# Substitutions in a minibinder against a bacterial toxin

The binder covered a surface of a bacterial toxin where aromatic and polar side chains project from helices, beside a lysine and neighboring strand and loop residues.

Toxin sequence: MAHFRIKATARSDLKGIAKFTEKTWGREQRNKYLAEFDQAFQRLAENNALGKTCDHIRAGYRGFPVGSHLVFYKIGNRDQIEIIRVLHKRMDVSSRRLKE

Starting binder, a helical protein of 93 residues: GEEDVKKIEEALEKVESQYSEEEMRALKKLGKRMLRAVRKAGAKTREEAKQVIVAVFKAWTARNGLSPPEAQEYADAFDALEEAVIRIVFDDQ

All structures and outcomes were computed predictions, and none was verified by experiment. Each round began from the best design so far. Substituted residues belong to the binder, and the partners they touched belong to the toxin.

## 1. Tyr19Phe + Lys58Arg + Pro69Ala + Gln72Asn

Loop residue Tyr19 grazed Arg90, and Lys58 in helix 3 lay against Thr24. In helix 4, Pro69 touched Tyr33, while Gln72 contacted Ile17, Phe20, Thr21 and His69. In this variant, the binder's predicted hold was stronger, and all four substitutions were kept.

Phe19 settled against Arg90, Arg58 reached Trp25, and Ala69 added a backbone hydrogen bond to Ser68. Asn72 released Ile17 but kept the other partners, including a hydrogen bond to Thr21. Both new arginine-aromatic pairings may have helped, though no substitution was isolated.

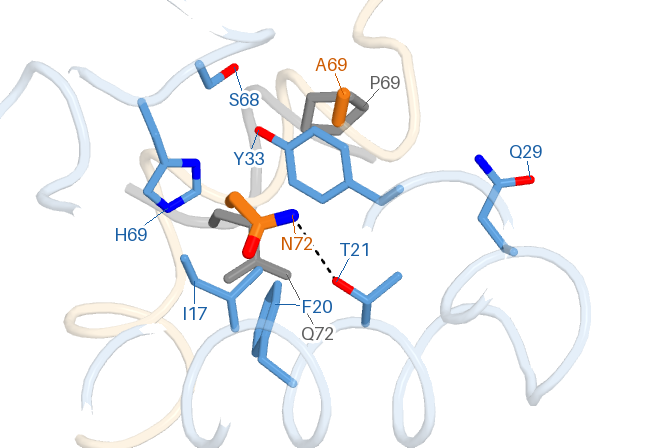
Gln72Asn and Pro69Ala near toxin Phe20, Thr21 and Tyr33, with old side chains gray, new ones orange and toxin residues blue. Only one of the repeated predictions is pictured each time, with dashes for its possible hydrogen bonds; the text follows the consensus of the predictions, so the two can differ.

## 2. Val54Lys + Phe57Trp + Tyr74Asn + Asp79Glu

In helix 3, Val54 touched Thr24, and Phe57 covered Phe20 and Thr24. In helix 4, Tyr74 hydrogen-bonded to Arg90 and Asp79 paired with Lys23. With these substitutions in place, the binder was predicted to fall far short of the best design so far.

No reliable complex emerged. Tryptophan may have crowded toxin Phe20, and the new lysine may have repelled toxin Lys23.

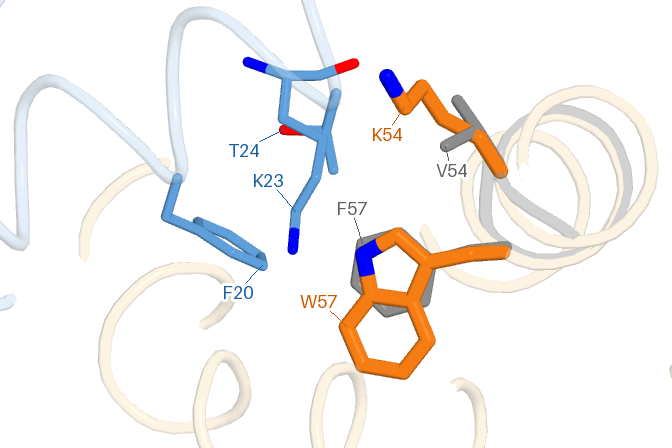
Phe57Trp and Val54Lys laid onto the earlier pose, near toxin Phe20, Lys23 and Thr24.

## 3. Thr61Ala + Pro68Val + Phe78Asn

Thr61 in helix 3 and Pro68 in helix 4 touched Trp25, Pro68 also met Gln29, and Phe78 lay against Phe20 and Lys23. The variant was expected to bind more avidly than the best design so far, and replaced it.

Ala61 and Val68 preserved the old contacts, while Asn78 kept only Phe20. Binder Arg58 gained a hydrogen bond to the Thr24 backbone, Val54 reached Lys23, and Ala69 reached Gly67. Smaller side chains at 61 and 78 perhaps let the helices seat more closely.

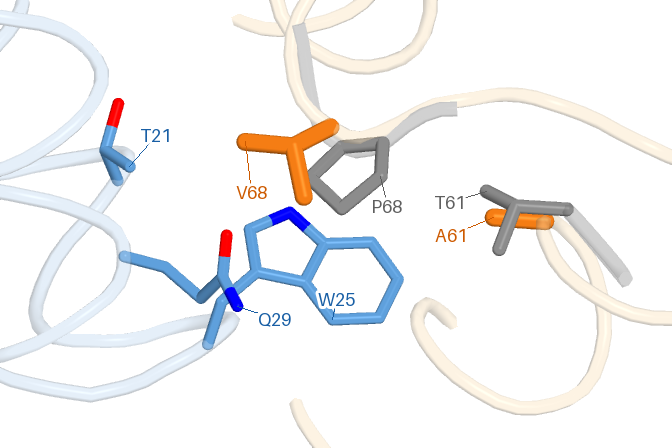
Pro68Val and Thr61Ala near toxin Trp25 and Gln29.

## 4. Glu73Gln + Glu82Tyr

These helix 4 glutamates formed salt bridges, Glu73 with Arg90 and Glu82 with Lys23; Glu73 also hydrogen-bonded to Ser68. Computed binding showed a large loss relative to the best design so far.

Gln73 bonded instead to the backbone of Lys89 and Met91, Tyr82 found no lasting partner, and binder Gln18 and Phe19 stopped packing against Arg90. Removing charges that complemented two basic residues probably loosened the interface.

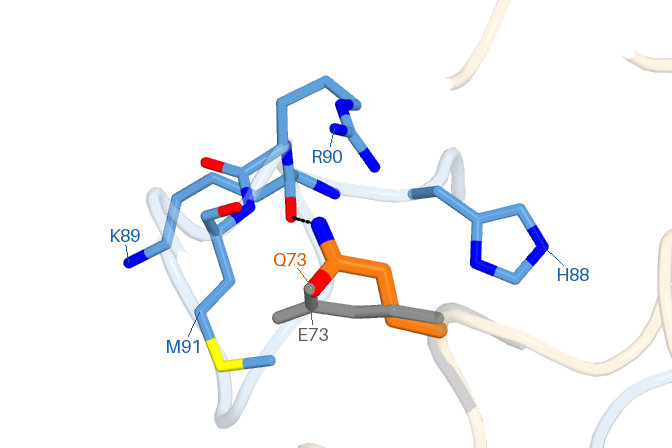
Glu73Gln near toxin Lys89, Arg90 and Met91, with the old binder laid onto the new pose.

## 5. Phe57Tyr + Asn72Asp + Asp76Ile

Phe57 touched Phe20 and Thr24, while Asn72 and Asp76 hydrogen-bonded to Thr21 and His88, respectively. Carrying these substitutions, the design was predicted to be a far weaker binder.

It adopted a different pose, with Tyr57 disengaged, Asp72 paired with toxin Arg58, and Ile76 against toxin Cys54, Ile57 and Phe72. Aspartate lacks asparagine's hydrogen-bond donor and isoleucine's side chain is nonpolar, which may have disfavored the original site.

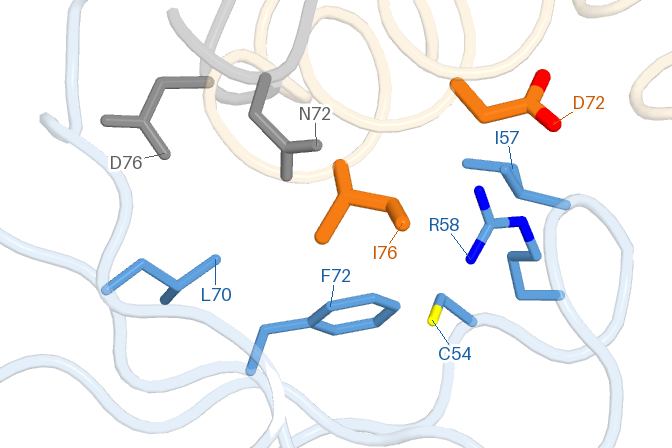
Asn72Asp and Asp76Ile near toxin Cys54, Ile57 and Arg58, with the old binder laid onto the new pose.

## 6. Ala71Val + Glu73Gln + Ala75Gln + Glu82Lys

Along helix 4, Ala71 faced Trp25, Ala75 faced Phe20, and the glutamates paired with Arg90 and Lys23. With these substitutions, the modelled complex seemed far more loosely bound.

Its geometry was uncertain. Larger residues may not have fitted against the rings, and Lys82 put a like charge where toxin Lys23 had found an acid.

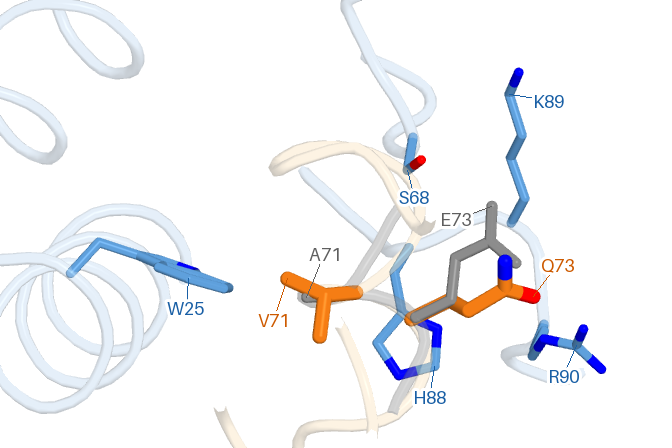
Glu73Gln and Ala71Val laid onto the earlier pose, near toxin Trp25 and Arg90.

## 7. Gln18Lys + Arg58Met + Asn72Phe + Ala75Val

Gln18 in helix 1 contacted Arg90, Arg58 met Thr24 and Trp25, and Asn72 and Ala75 both touched Phe20. In this variant, the predicted hold was much weaker.

The binder could not be placed reliably. Neither methionine nor phenylalanine could replace the hydrogen bonds to toxin Thr24 and Thr21, a plausible cause.

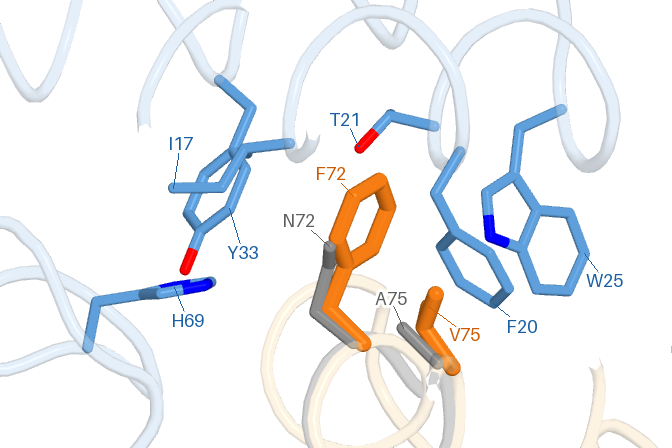
Asn72Phe and Ala75Val laid onto the earlier pose, near toxin Phe20 and Thr21.

## 8. Glu23Met + Ala75Leu

Glu23 in helix 2 formed a salt bridge with Arg90, and Ala75 rested against Phe20. With both substitutions in place, the binder greatly underperformed the best design so far in prediction.

No clear binding mode remained. The lost charge, leucine's bulk against the ring, or both could have been responsible.

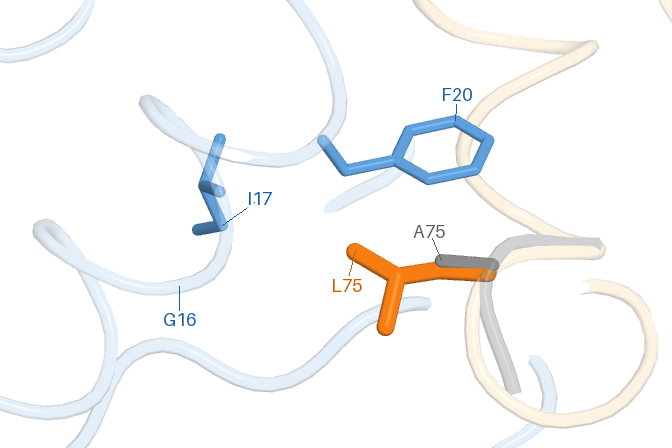
Ala75Leu laid onto the earlier pose, near toxin Gly16, Ile17 and Phe20.

## 9. Ala69Asp + Tyr74Phe

Ala69 touched Tyr33 and Gly67 and bonded through its backbone to Ser68; Tyr74 hydrogen-bonded to Arg90. The variant was expected to bind less avidly than the best design so far.

Asp69 kept alanine's contacts, whereas Phe74 only brushed Arg90. The missing hydroxyl, or the cost of stripping water from a carboxylate beside toxin Tyr33, might explain the decline.

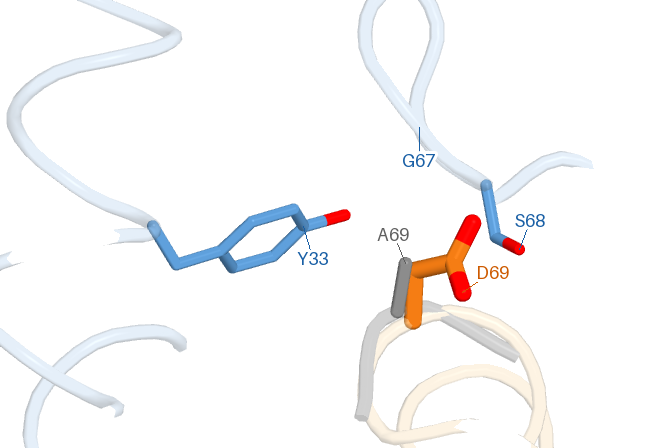
Ala69Asp near toxin Tyr33, Gly67 and Ser68.

## 10. Val68Leu + Asn72Phe

Val68 touched Trp25 and Gln29, while Asn72 lay against Phe20 and His69 and bonded to Thr21. Predicted binding showed a large loss relative to the best design so far.

The pose was unresolved. A phenyl ring was probably ill suited to a site occupied by a compact amide, although leucine may have contributed.

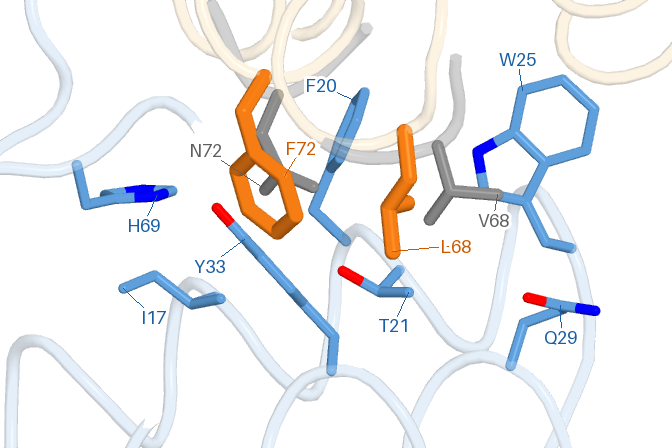
Asn72Phe and Val68Leu laid onto the earlier pose, near toxin Thr21, Trp25 and His69.

## 11. Ala61Phe + Asn72Tyr + Asp76Leu + Asp79Glu

Ala61 touched Trp25, and Asn72, Asp76 and Asp79 made polar contacts with Thr21, His88 and Lys23, respectively. Carrying these substitutions, the design was computed to be a much weaker binder.

No dependable interface formed. Two added rings may have obstructed the toxin's helical face, while leucine could not hydrogen-bond to His88.

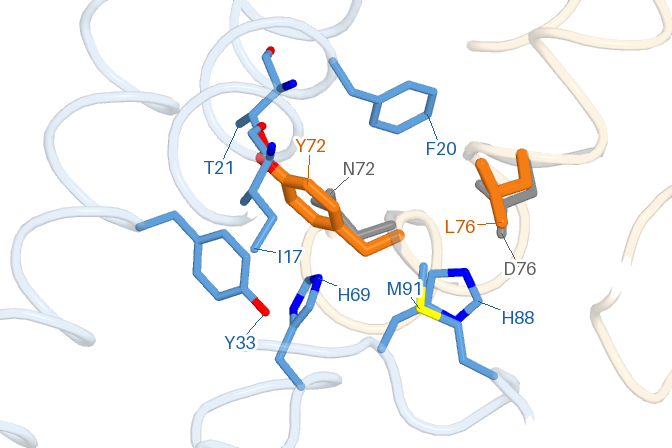
Asn72Tyr and Asp76Leu laid onto the earlier pose, near toxin Thr21 and His88.

## 12. Arg58Gln + Ala71Phe + Glu82Tyr

Arg58 and Ala71 both lay against Trp25, and Glu82 paired with Lys23. With these substitutions, the predicted complex seemed much looser.

Its contacts could not be assigned. Phenylalanine may have overfilled the space beside toxin Trp25, compounding the loss of a salt bridge.

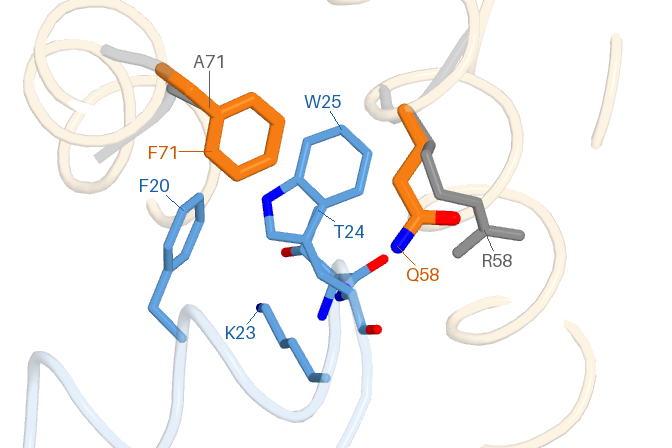
Arg58Gln and Ala71Phe laid onto the earlier pose, near toxin Thr24 and Trp25.

## 13. Glu23Asp + Val68Leu + Glu73Arg + Asp76Pro

Glu23 and Glu73 both paired with Arg90, Val68 touched Trp25 and Gln29, and Asp76 bonded to His88. In this variant, the modelled hold was far weaker.

The pose shifted. Leu68 additionally reached Thr21 and Tyr33, Arg73 met Ser68 and Met91, and Pro76 touched His88. Toxin Arg90, however, lost both salt bridges and its contacts with binder Gln18 and Phe19. Charge reversal and a proline within helix 4 probably outweighed the added packing.

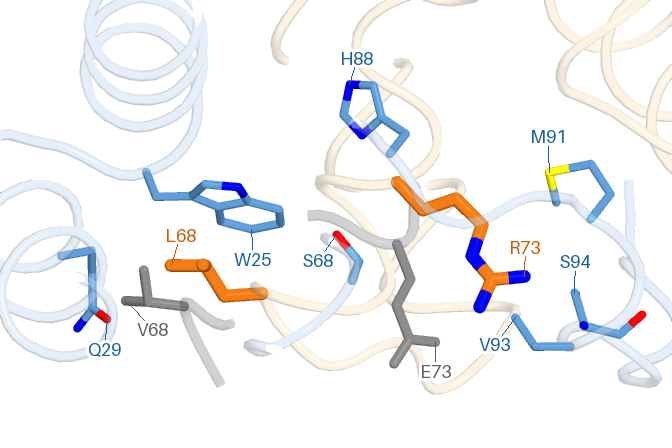
Glu73Arg and Val68Leu near toxin Trp25, Ser68 and Met91.

## 14. Phe19Trp + Ala71Lys

Phe19 rested against Arg90, and Ala71 against Trp25. With these substitutions in place, the binder was predicted to trail the best design so far by a wide margin.

Its placement was uncertain. A long, charged lysine may not have fitted where a methyl group met the indole ring, though the larger loop residue could also have interfered.

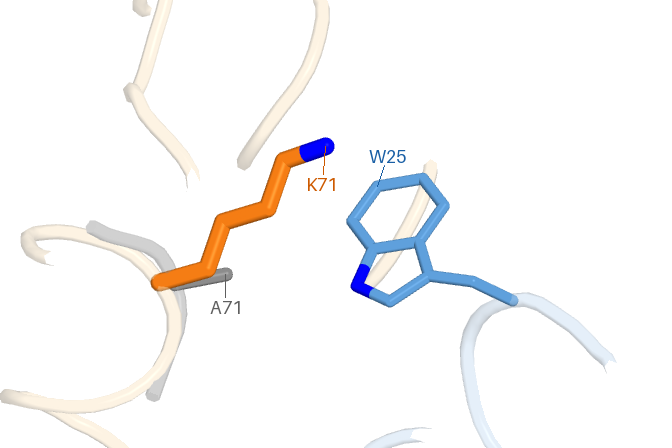
Ala71Lys laid onto the earlier pose, near toxin Trp25.

## 15. Ala71Glu + Asn72Thr + Glu82Asp

Ala71 faced Trp25, Asn72 bonded to Thr21, and Glu82 paired with Lys23. The variant was expected to bind far less avidly than the best design so far.

No trustworthy pose resulted. Glutamate may have crowded the tryptophan, and the shorter threonine and aspartate may have failed to reach their partners.

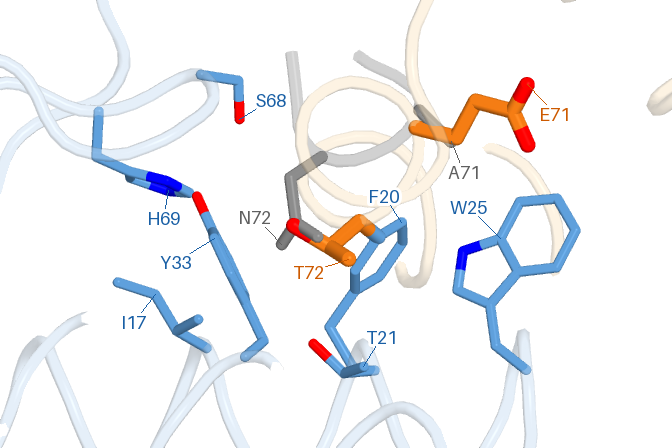
Asn72Thr and Ala71Glu near toxin Thr21 and Trp25.

## 16. Val54Leu + Arg58Glu + Glu73Gln + Asp76Glu

Val54 touched Lys23, Arg58 engaged Thr24 and Trp25, Glu73 linked Ser68 and Arg90, and Asp76 bonded to His88. When binding was computed, the result was a large loss.

The binder's orientation was undefined. Removing the donor to the toxin Thr24 backbone and a countercharge to toxin Arg90 plausibly weakened two separate anchors.

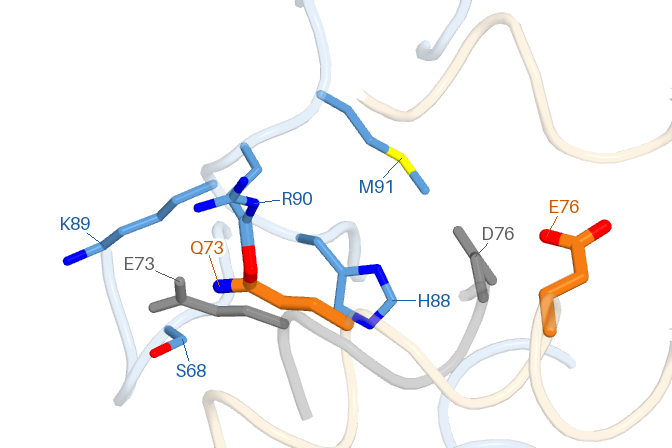
Glu73Gln and Asp76Glu near toxin Ser68, His88 and Arg90.

## 17. Ala62Glu + Ala69Pro

Ala62 in helix 3 had no persistent partner, while Ala69 contacted Tyr33, Gly67 and Ser68. Carrying these substitutions, the design was predicted to be a stronger binder, and both were kept.

Glu62 packed against Trp25, and Pro69, the starting residue restored, retained alanine's contacts. Glutamate's methylene groups may have extended the coverage of the ring, and proline may have stiffened the beginning of helix 4. Their effects were not separated.

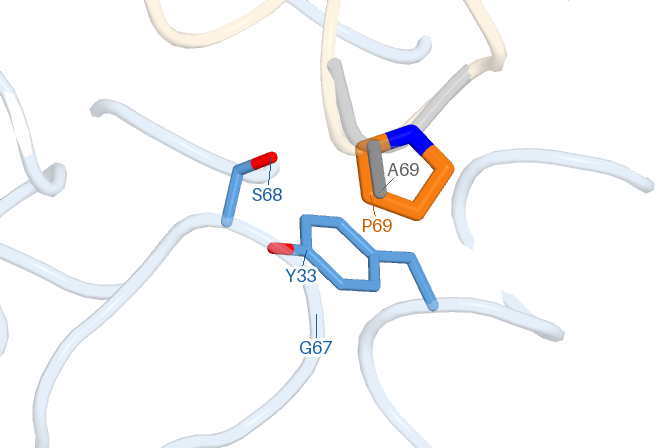
Ala69Pro near toxin Tyr33, Gly67 and Ser68.

## 18. Ala61Ile + Val68Leu + Asn72Leu + Tyr74Gln

Ala61 and Val68 touched Trp25, Asn72 bonded to Thr21, and Tyr74 now only grazed Arg90. With these substitutions, the modelled complex seemed far less tightly bound.

No credible arrangement was found. Leucine approximates asparagine's shape without its polarity, so a lost hydrogen bond may have combined with crowding around toxin Trp25.

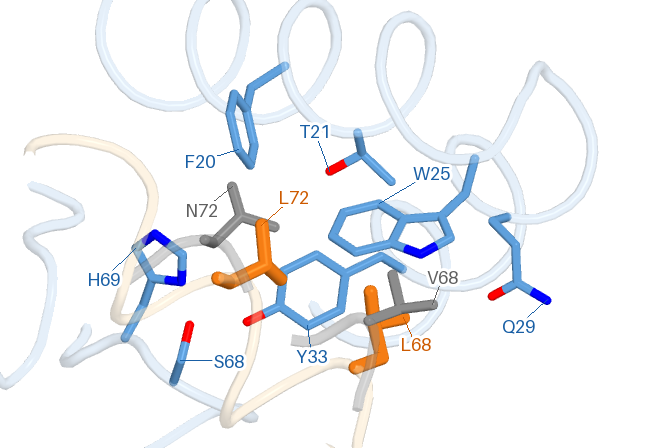
Asn72Leu and Val68Leu near toxin Phe20, Thr21 and Trp25.

## The final design and what the predictions favored

The best design overall came from round 17, building on rounds 1 and 3, and was predicted to bind far better than the start. Its net changes were Tyr19Phe + Lys58Arg + Thr61Ala + Ala62Glu + Pro68Val + Gln72Asn + Phe78Asn.

Final sequence: GEEDVKKIEEALEKVESQFSEEEMRALKKLGKRMLRAVRKAGAKTREEAKQVIVAVFRAWAERNGLSVPEANEYADANDALEEAVIRIVFDDQ

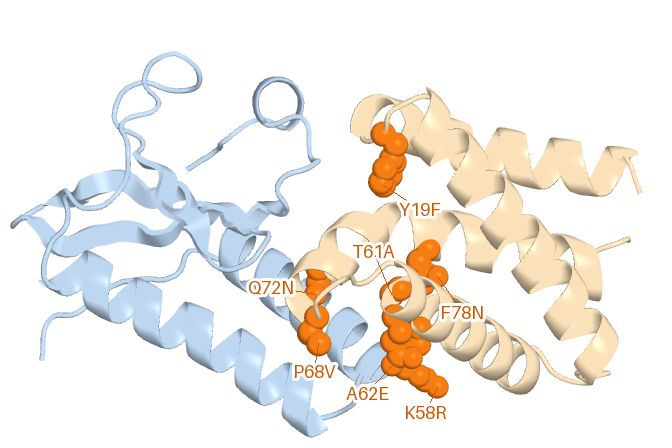
The final complex, with the toxin pale blue, the binder pale orange and side chains that differ from the start as orange spheres.

Because substitutions always came in groups, preferences at single positions remain inferences. The predictions favored a close fit around the toxin's aromatic rings: binder Arg58, Ala61, Glu62, Val68 and Ala71 around Trp25, and binder Phe57, Ala75 and Asn78 against Phe20. Proline or alanine suited binder position 69, and a neutral amide bonding to toxin Thr21 suited position 72.

They also favored acids facing the toxin's basic and polar residues: binder Glu23 and Glu73 at Arg90, supported by Gln18 and Phe19, binder Asp79 and Glu82 at Lys23, and binder Asp76 at His88. The changes to avoid were bulky residues at 61, anything larger than alanine at 71 or 75, loss of the amide at 72, and neutralization or reversal of those acidic charges.